# Shaping a nanobody against the IAA19 PB1 domain

An aspartate sits in a loop of the target, with a glycine on one side and a valine and proline on the other, placing a negative charge beside a nonpolar patch. The target is the PB1 domain of the auxin-responsive protein IAA19 from Arabidopsis thaliana, and the binder is a 118-residue nanobody.

Target sequence: LGYVKVSMDGVPYLRKMDLGSSQGYDDLAFALDKLFGFRGIGVALKDGDNCEYVTIYEDKDGDWMLAGDVPWGMFLESCKRLRIMKRSD

Starting nanobody: QVQLQESGGGLVQAGGSLRLSCAASAALSSFRSVGWYRQAPGKERAAAAAATRFGKEVAADSVKGRFTISRDNAKNTVYLQMNSLKPEDTAVYYCAASLFRSSSYDYWGQGTQVTVSS

Backbone model:
Amino acid sequence: LGYVKVSMDGVPYLRKMDLGSSQGYDDLAFALDKLFGFRGIGVALKDGDNCEYVTIYEDKDGDWMLAGDVPWGMFLESCKRLRIMKRSD
Amino acid sequence: QVQLQESGGGLVQAGGSLRLSCAASAALSSFRSVGWYRQAPGKERAAAAAATRFGKEVAADSVKGRFTISRDNAKNTVYLQMNSLKPEDTAVYYCAASLFRSSSYDYWGQGTQVTVSS
């Protein structure tokens, strides 16, 4: 199974996670919080408009997409890497 | 709230094409995502094609290059153009949408049967 790299703005290290072990965006939200010390990433994944961070991913075409904007099955098939990006004001 | 109505299903020979329509009761710009899902006999419902709120089209690997999603904003209608159909594409196809201001609420149509004969 393939792992994807996960980065977070402001954090000097990368993490890896197996997306196939998650059963959907709720599981992904919990897993991301766990990987980065429960910093509210899960809340930001579900409603990034009101949060300091937004979770984006690079798809197979090289386009950056918002996690949650496509059905989970398509996300699994297309996600190359994840970035927890700090929102700009 | 939002109502979705599919049409355009039917029987088609392998290699053929169909276009499905999904009429929405709300402006298409109000959706965070809109997509087509399908459920084949004995299988779980799975996503086939979707459009993001920025208009990017995405498709499942199994239909990529054969299925295209498009929209007519004036008619509040989303289309699924299905080309080069295969017997394994036989399924009930559902239109589904999520509203802006994301929640876990999804709205679903009743489904339309697509049957591809060999």
């Amino acid at each position: 199974l393939g792992y994807v790299k996960v980065s977070m703005d402001g954090v000097p290290y990368l993490r890896k996670m197996d997306l196939g072990s998650s059963q959907g965006y709720d599981d992904l939200a919990f897993a991301l919080d766990k990987l980065f010390g429960f910093r509210g990433i899960g809340v930001a994944l579900k409603d990034g408009d009101n949060c300091e961070y937004v979770t984006i991913y690079e798809d197979k075409d090289g386009d950056w997409m918002l996690a949650g904007d496509v059905p989970w099955g398509m996300f699994l098939e297309s996600c190359k890497r994840l970035r927890i990006m700090k929102r700009s004001d | 709230q939002v109502q979705l109505q599919e049409s355009g299903g039917g029987l088609v020979q392998a290699g053929g094409s169909l276009r499905l329509s999904c009429a929405a009761s709300a402006a298409l710009s109000s959706f965070r995502s809109v997509g087509w899902y399908r459920q084949a006999p004995g299988k779980e419902r799975a996503a086939a094609a979707a459009a993001t709120r920025f208009g990017k089209e995405v498709a499942a690997d199994s239909v990529k290059g054969r299925f295209t999603i498009s929209r007519d904003n004036a008619k509040n209608t989303v289309y699924l153009q299905m080309n080069s159909l295969k017997p394994e594409d036989t399924a009930v196809y559902y239109c589904a949408a999520s509203l802006f201001r994301s929640s876990s609420y999804d709205y679903w149509g009743q489904g339309t049967q697509v049957t591809v004969s060999s």

All structures and binding effects here are computed estimates that only experiments could confirm. Numbering runs sequentially along each chain, without an antibody scheme.

At the start, the binder's Arg32, in CDR1, forms a salt bridge with that aspartate, Asp69. Its Lys56, in CDR2, pairs with target Asp59, Asp61 and Asp63, while its Tyr37, Ala47, Ala50 and Val58 cover the target patch of Val70, Pro71 and Met74. Each variant is made from, and compared with, the best design so far, called the parent.

1. With tyrosine in place of Arg32, leucine in place of Phe54 and arginine in place of Lys56, predicted affinity is about level. Tyr32 trades the salt bridge to target Asp69 for a hydrogen bond. In CDR2, Leu54 loses a faint contact, and Arg56 still pairs with target Asp59 and Asp63. New CDR3 contacts may offset the losses. The parent stays.

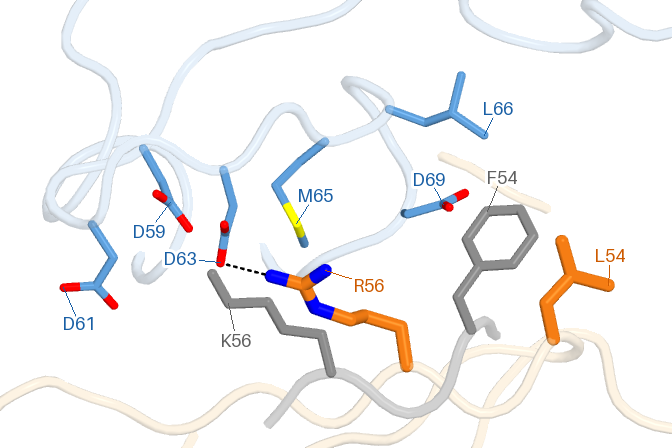
Arginine in place of Lys56 and leucine in place of Phe54 near target Asp59, Asp63 and Leu66, with old side chains gray, new ones orange and target residues blue. The close-ups each come from a single predicted structure, whose polar contacts are dashed; the description keeps to bonds found in a majority of the models.

2. Applied to the parent, tyrosine in place of Arg32 and proline in place of Ala50 are predicted to disfavor binding. No reliable pose emerges. Since Tyr32 was tolerated before, suspicion falls on proline, which could distort the CDR2 backbone where Ala50 meets target Pro71 and Met74.

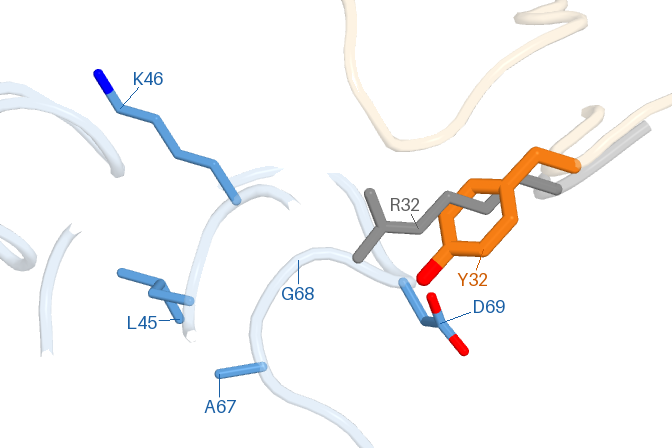
Tyrosine in place of Arg32, overlaid on the parent's pose beside target Gly68 and Asp69.

3. Consider threonine in place of Glu57, threonine in place of Ser98 and glutamate in place of Asp106. Modelled affinity hardly moves, and none is kept. These positions, the first in CDR2 and the others in CDR3, make no lasting contact with the target before or after.

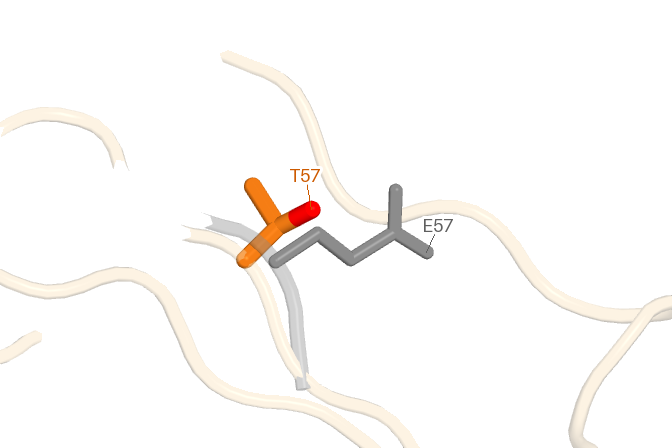
Threonine in place of Glu57, with no target residue near enough to draw.

4. Predicted binding with isoleucine in place of Arg32 and methionine in place of Phe54 is about the same. Ile32 only grazes target Asp69, and Met54 finds no steady partner. The contacts do not explain why losing the salt bridge costs so little. The parent stays.

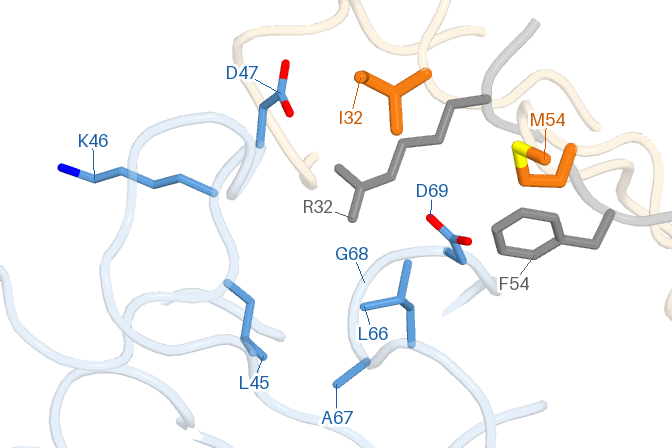
Isoleucine in place of Arg32 and methionine in place of Phe54, near target Leu66, Gly68 and Asp69.

5. Given isoleucine in place of Thr52 and aspartate in place of Ser102, the nanobody is expected to bind more weakly. In the parent, Thr52 of CDR2 brushes target Met65, Asp69 and Val70, and Ser102 of CDR3 brushes target Lys46. The variant cannot be placed with confidence, so the effects of added bulk and added charge remain unresolved.

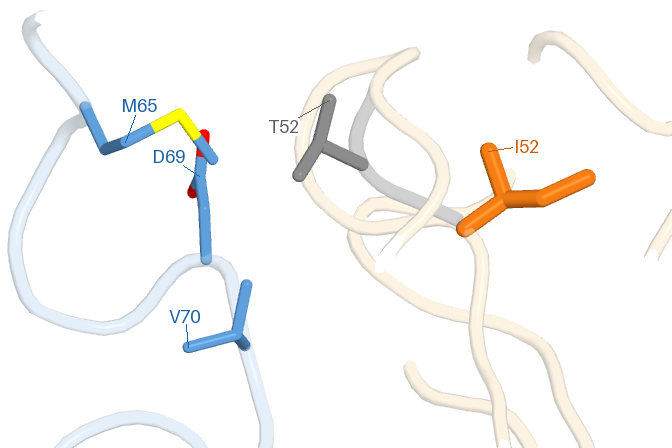
Isoleucine in place of Thr52, overlaid on the parent's pose by target Met65, Asp69 and Val70.

6. For methionine in place of Arg32, tryptophan in place of Phe54 and glycine in place of Lys56, the computed verdict is detrimental. The pose is uncertain. Earlier variants tolerated losing Arg32 while position 56 stayed positive, so removing both charges from this acidic surface may be too much, though the bulky tryptophan could also contribute.

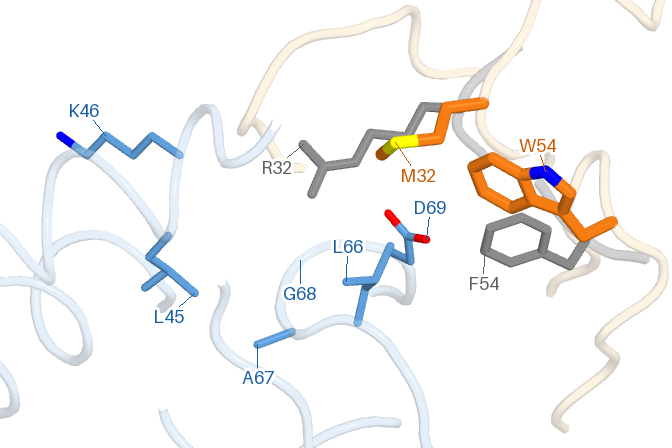
Methionine in place of Arg32 and tryptophan in place of Phe54, overlaid on the parent's pose near target Leu66 and Asp69.

7. With phenylalanine in place of Arg32 and leucine in place of Phe54, predicted affinity is essentially flat. The new ring rests against target Asp69 without a salt bridge, Leu54 makes no stable contact, and binder Arg101 reaches target Gly68. Packing may stand in for charge pairing here. The starting design remains the parent.

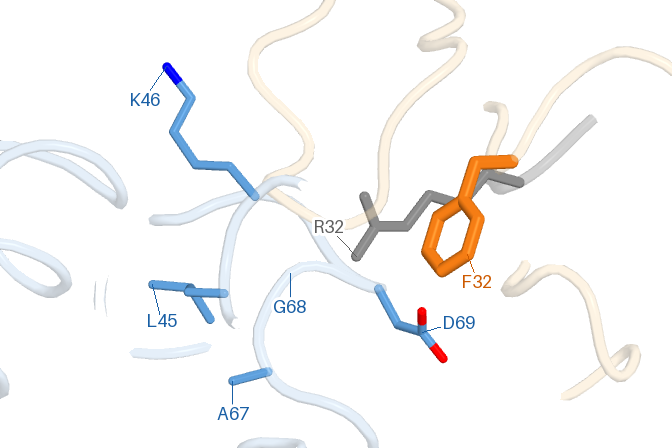
Phenylalanine in place of Arg32, beside target Ala67, Gly68 and Asp69.

8. Applied to the parent, isoleucine in place of Ala59 and tyrosine in place of Ser103 are predicted to favor binding. Position 59, in CDR2, only skims target Met74 either way. In CDR3, however, Ser103 had no steady partner, whereas Tyr103 lies against target Tyr25, Leu45 and Lys46 and hydrogen-bonds to the backbone of the last. Binder Ser33 also gains a bond to the target's Asp69 backbone. A ring reaching surface that serine cannot is the likelier cause, and both mutations carry forward.

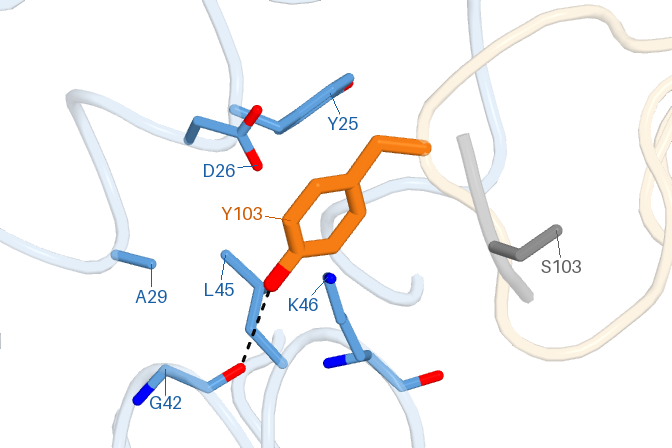
Tyrosine in place of Ser103 near target Tyr25, Leu45 and Lys46, with the old binder overlaid on the new pose.

9. Consider threonine in place of Glu57, alanine in place of Val58 and glycine in place of Ser102. Modelled affinity rises sharply. Thr57 now grazes target Met65, while Ala58 keeps target Val70 and gives up Met74. Gly102 forms a backbone-to-backbone hydrogen bond with target Lys46, perhaps because glycine allows conformations that serine resists.

The charged contacts shift too. Binder Arg32 gains hydrogen bonds to the backbone of target Leu45 and Lys46, and binder Arg53 pairs with target Asp49, while binder Lys56 loses its salt bridges. This suggests a resettled interface for which no single mutation can take credit. All three join the parent.

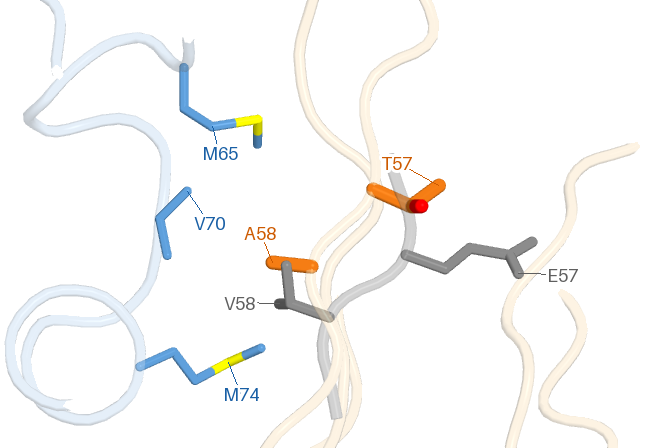
Alanine in place of Val58 and threonine in place of Glu57, near target Met65, Val70 and Met74.

10. Predicted binding with serine in place of Phe100 and histidine in place of Arg101 is about unchanged. Both original CDR3 residues only skim the target around Lys46 and Asp47. Ser100 loses touch and His101 settles against that aspartate, apparently a minor exchange at the rim. Neither is kept.

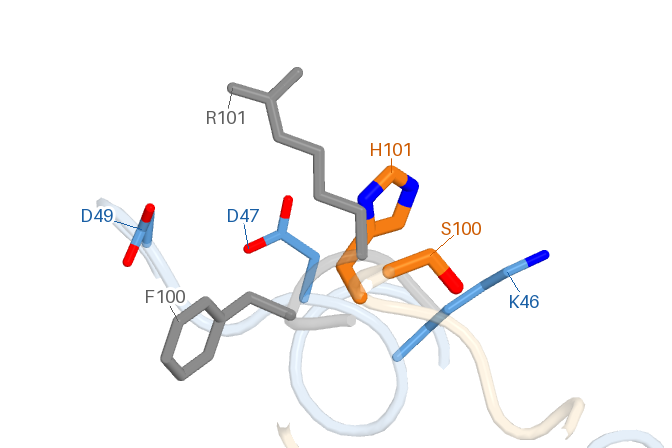
Histidine in place of Arg101 and serine in place of Phe100, by target Lys46, Asp47 and Asp49.

11. Given aspartate in place of Ala50, lysine in place of Arg101 and phenylalanine in place of Tyr103, the nanobody is expected to bind more weakly. Phe103 preserves the ring's packing and Lys101 meets target Asp47, but binder Lys56 loses a hydrogen bond to the target's Trp64 backbone. Asp50 still lies against target Pro71, and pressing a charge onto that nonpolar ring is a plausible cost.

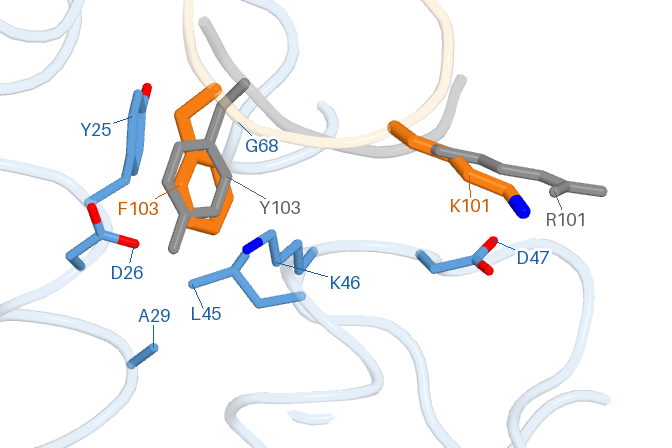
Phenylalanine in place of Tyr103 and lysine in place of Arg101, near target Tyr25, Leu45, Lys46 and Asp47.

12. For leucine in place of Arg32, tyrosine in place of Thr52 and lysine in place of Thr57, the computed verdict is strongly detrimental, with no dependable pose. The parent's Arg32 now bonds to the backbone of target Leu45, Lys46 and Ala67 as well as pairing with Asp69, and leucine can do neither job. Tyrosine may also crowd the spot where Thr52 meets target Asp69 and Val70.

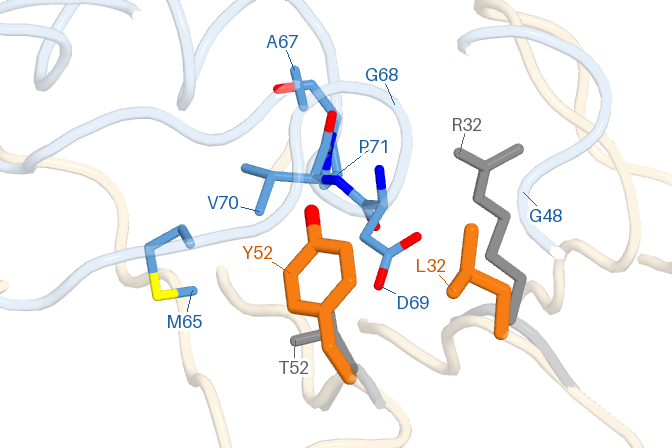
Leucine in place of Arg32 and tyrosine in place of Thr52, overlaid on the parent's pose near target Ala67, Asp69 and Val70.

13. With leucine in place of both Arg53 and Phe100, predicted affinity goes down. Arg53, in CDR2, had salt bridges to target Asp49 and Asp69, a bond to the Gly48 backbone and packing against Leu66. Neither leucine holds a contact, and binder Arg32 and Lys56 also lose some backbone bonding. Since Phe100 was dispensable in variant 10, the missing arginine probably matters more.

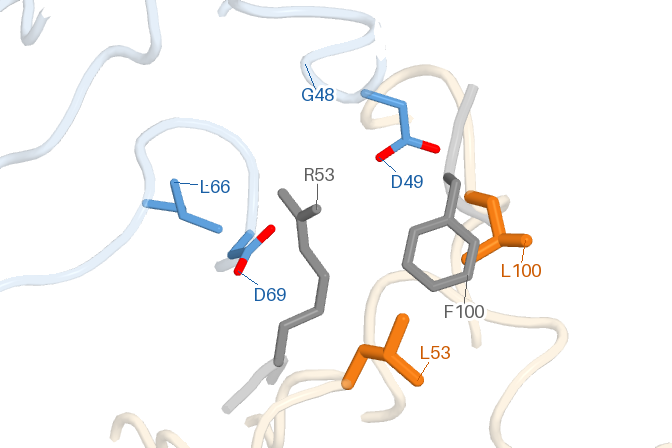
Leucine in place of Arg53 and of Phe100, near target Asp49, Leu66 and Asp69.

14. Applied to the parent, tyrosine in place of Phe54 and lysine in place of Arg101 are roughly neutral for predicted binding. Either ring covers target Leu66, and either positive side chain brushes target Lys46 and Asp47. Binder Arg53 loses its bridge to target Asp49 at little apparent cost. The parent stays.

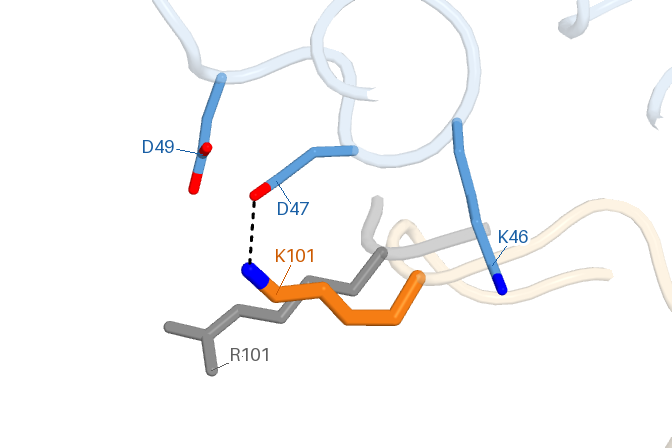
Lysine in place of Arg101, beside target Lys46, Asp47 and Asp49.

15. Consider phenylalanine in place of Lys56 and serine in place of Tyr103. Modelled affinity falls steeply, and no trustworthy pose remains. Serine removes the ring that covered target Tyr25, Asp26, Leu45, Lys46 and Gly68. Phenylalanine may meanwhile disturb the fit of Lys56, which lay along target Met65 and bonded to the Trp64 backbone.

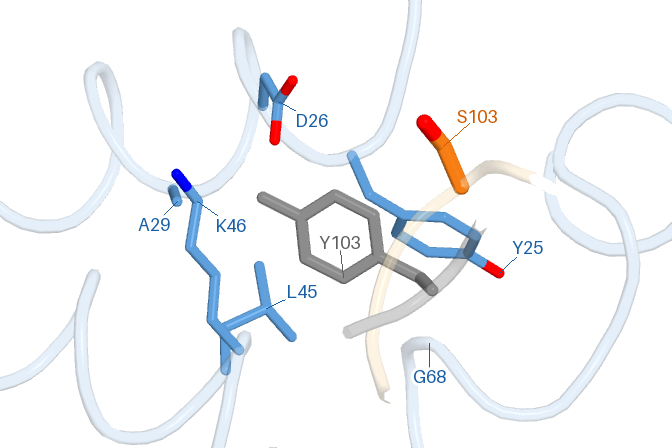
Serine in place of Tyr103, near target Tyr25, Leu45 and Lys46.

16. Predicted binding with aspartate in place of Phe54 and serine in place of Tyr103 is weaker. Ser103 keeps none of the ring's contacts, and Asp54 exchanges packing on target Leu66 for a like charge near Asp69. Binder Arg32 gains a bridge to target Asp49 but loses its backbone bonds. Both mutations could contribute to the decline.

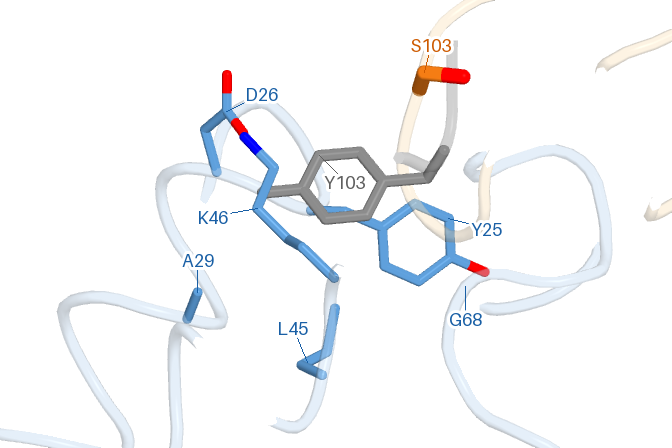
Serine in place of Tyr103, with target Tyr25, Asp26, Leu45, Lys46 and Gly68.

17. Given tyrosine in place of Arg53, aspartate in place of Lys56 and phenylalanine in place of Tyr105, the nanobody is expected to bind far more weakly. Without a credible pose the reason is uncertain, but CDR2 loses two positive charges and gains a negative one opposite an aspartate-rich surface. Removing the hydroxyl from CDR3's Tyr105, which rests on target Pro71, seems milder.

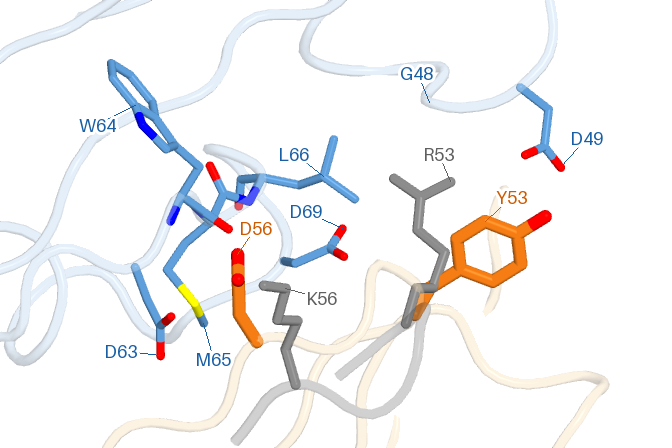
Tyrosine in place of Arg53 and aspartate in place of Lys56, overlaid on the parent's pose near target Asp49, Asp63 and Asp69.

18. For alanine in place of Ser33 and glycine in place of Ser98, the computed verdict is beneficial. Ala33, in CDR1, gives up serine's hydrogen bond to the target's Asp69 backbone, and binder Tyr105 now bonds to that backbone instead. Position 98 has no steady target contact in either form, so the smaller residues may act indirectly by letting CDR3 settle. Both are kept.

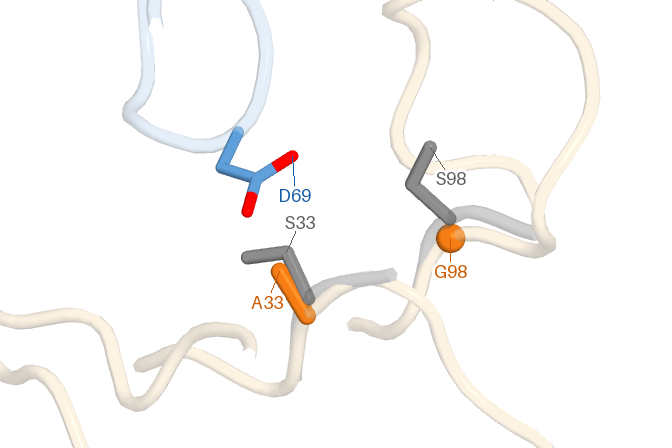
Alanine in place of Ser33 and glycine in place of Ser98, with target Asp69.

Variant 18 is the best design overall, combining Ala33, Thr57, Ala58, Ile59, Gly98, Gly102 and Tyr103. It is predicted to bind far better than the start, though its modelled interface is only moderately confident.

Final nanobody: QVQLQESGGGLVQAGGSLRLSCAASAALSSFRAVGWYRQAPGKERAAAAAATRFGKTAIADSVKGRFTISRDNAKNTVYLQMNSLKPEDTAVYYCAAGLFRGYSYDYWGQGTQVTVSS

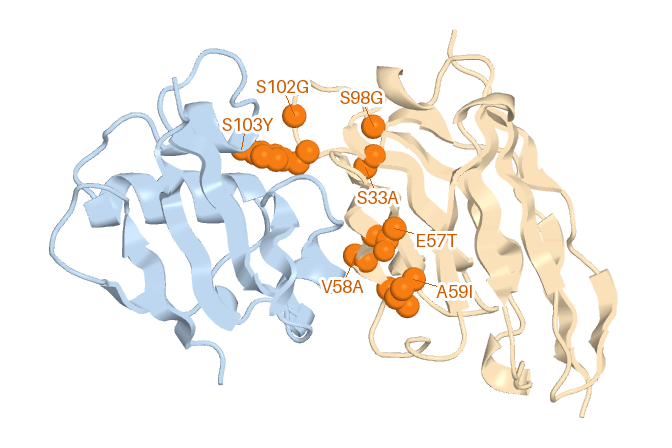
The final complex, with the target pale blue, the binder pale orange and side chains that differ from the start as orange spheres.

The predictions favor a binder that meets target Asp69 with positive charge and hydrogen bonds. Binder Arg32 and Arg53 pair with its side chain, and Tyr105 bonds to its backbone. Arg32 is replaceable in the starting design, but looks worth keeping once it also reaches the backbone of target Leu45 and Lys46.

Around that center, they favor an aromatic ring at binder position 103 against target Tyr25, Leu45 and Lys46, phenylalanine or tyrosine at 54 against target Leu66, and lysine at 56 along target Trp64 and Met65. Binder Tyr37 and alanines at 47, 50 and 58 cover the nonpolar patch around target Pro71. Small residues at binder positions 33, 98 and 102 accompany gains, while 100 and 101 seem permissive.

The changes to avoid appear to be acidic residues at binder positions 50, 54 and 56, proline at 50, extra bulk at 52, and loss of Arg53 or the ring at 103. Each preference is inferred from mutations made in combination.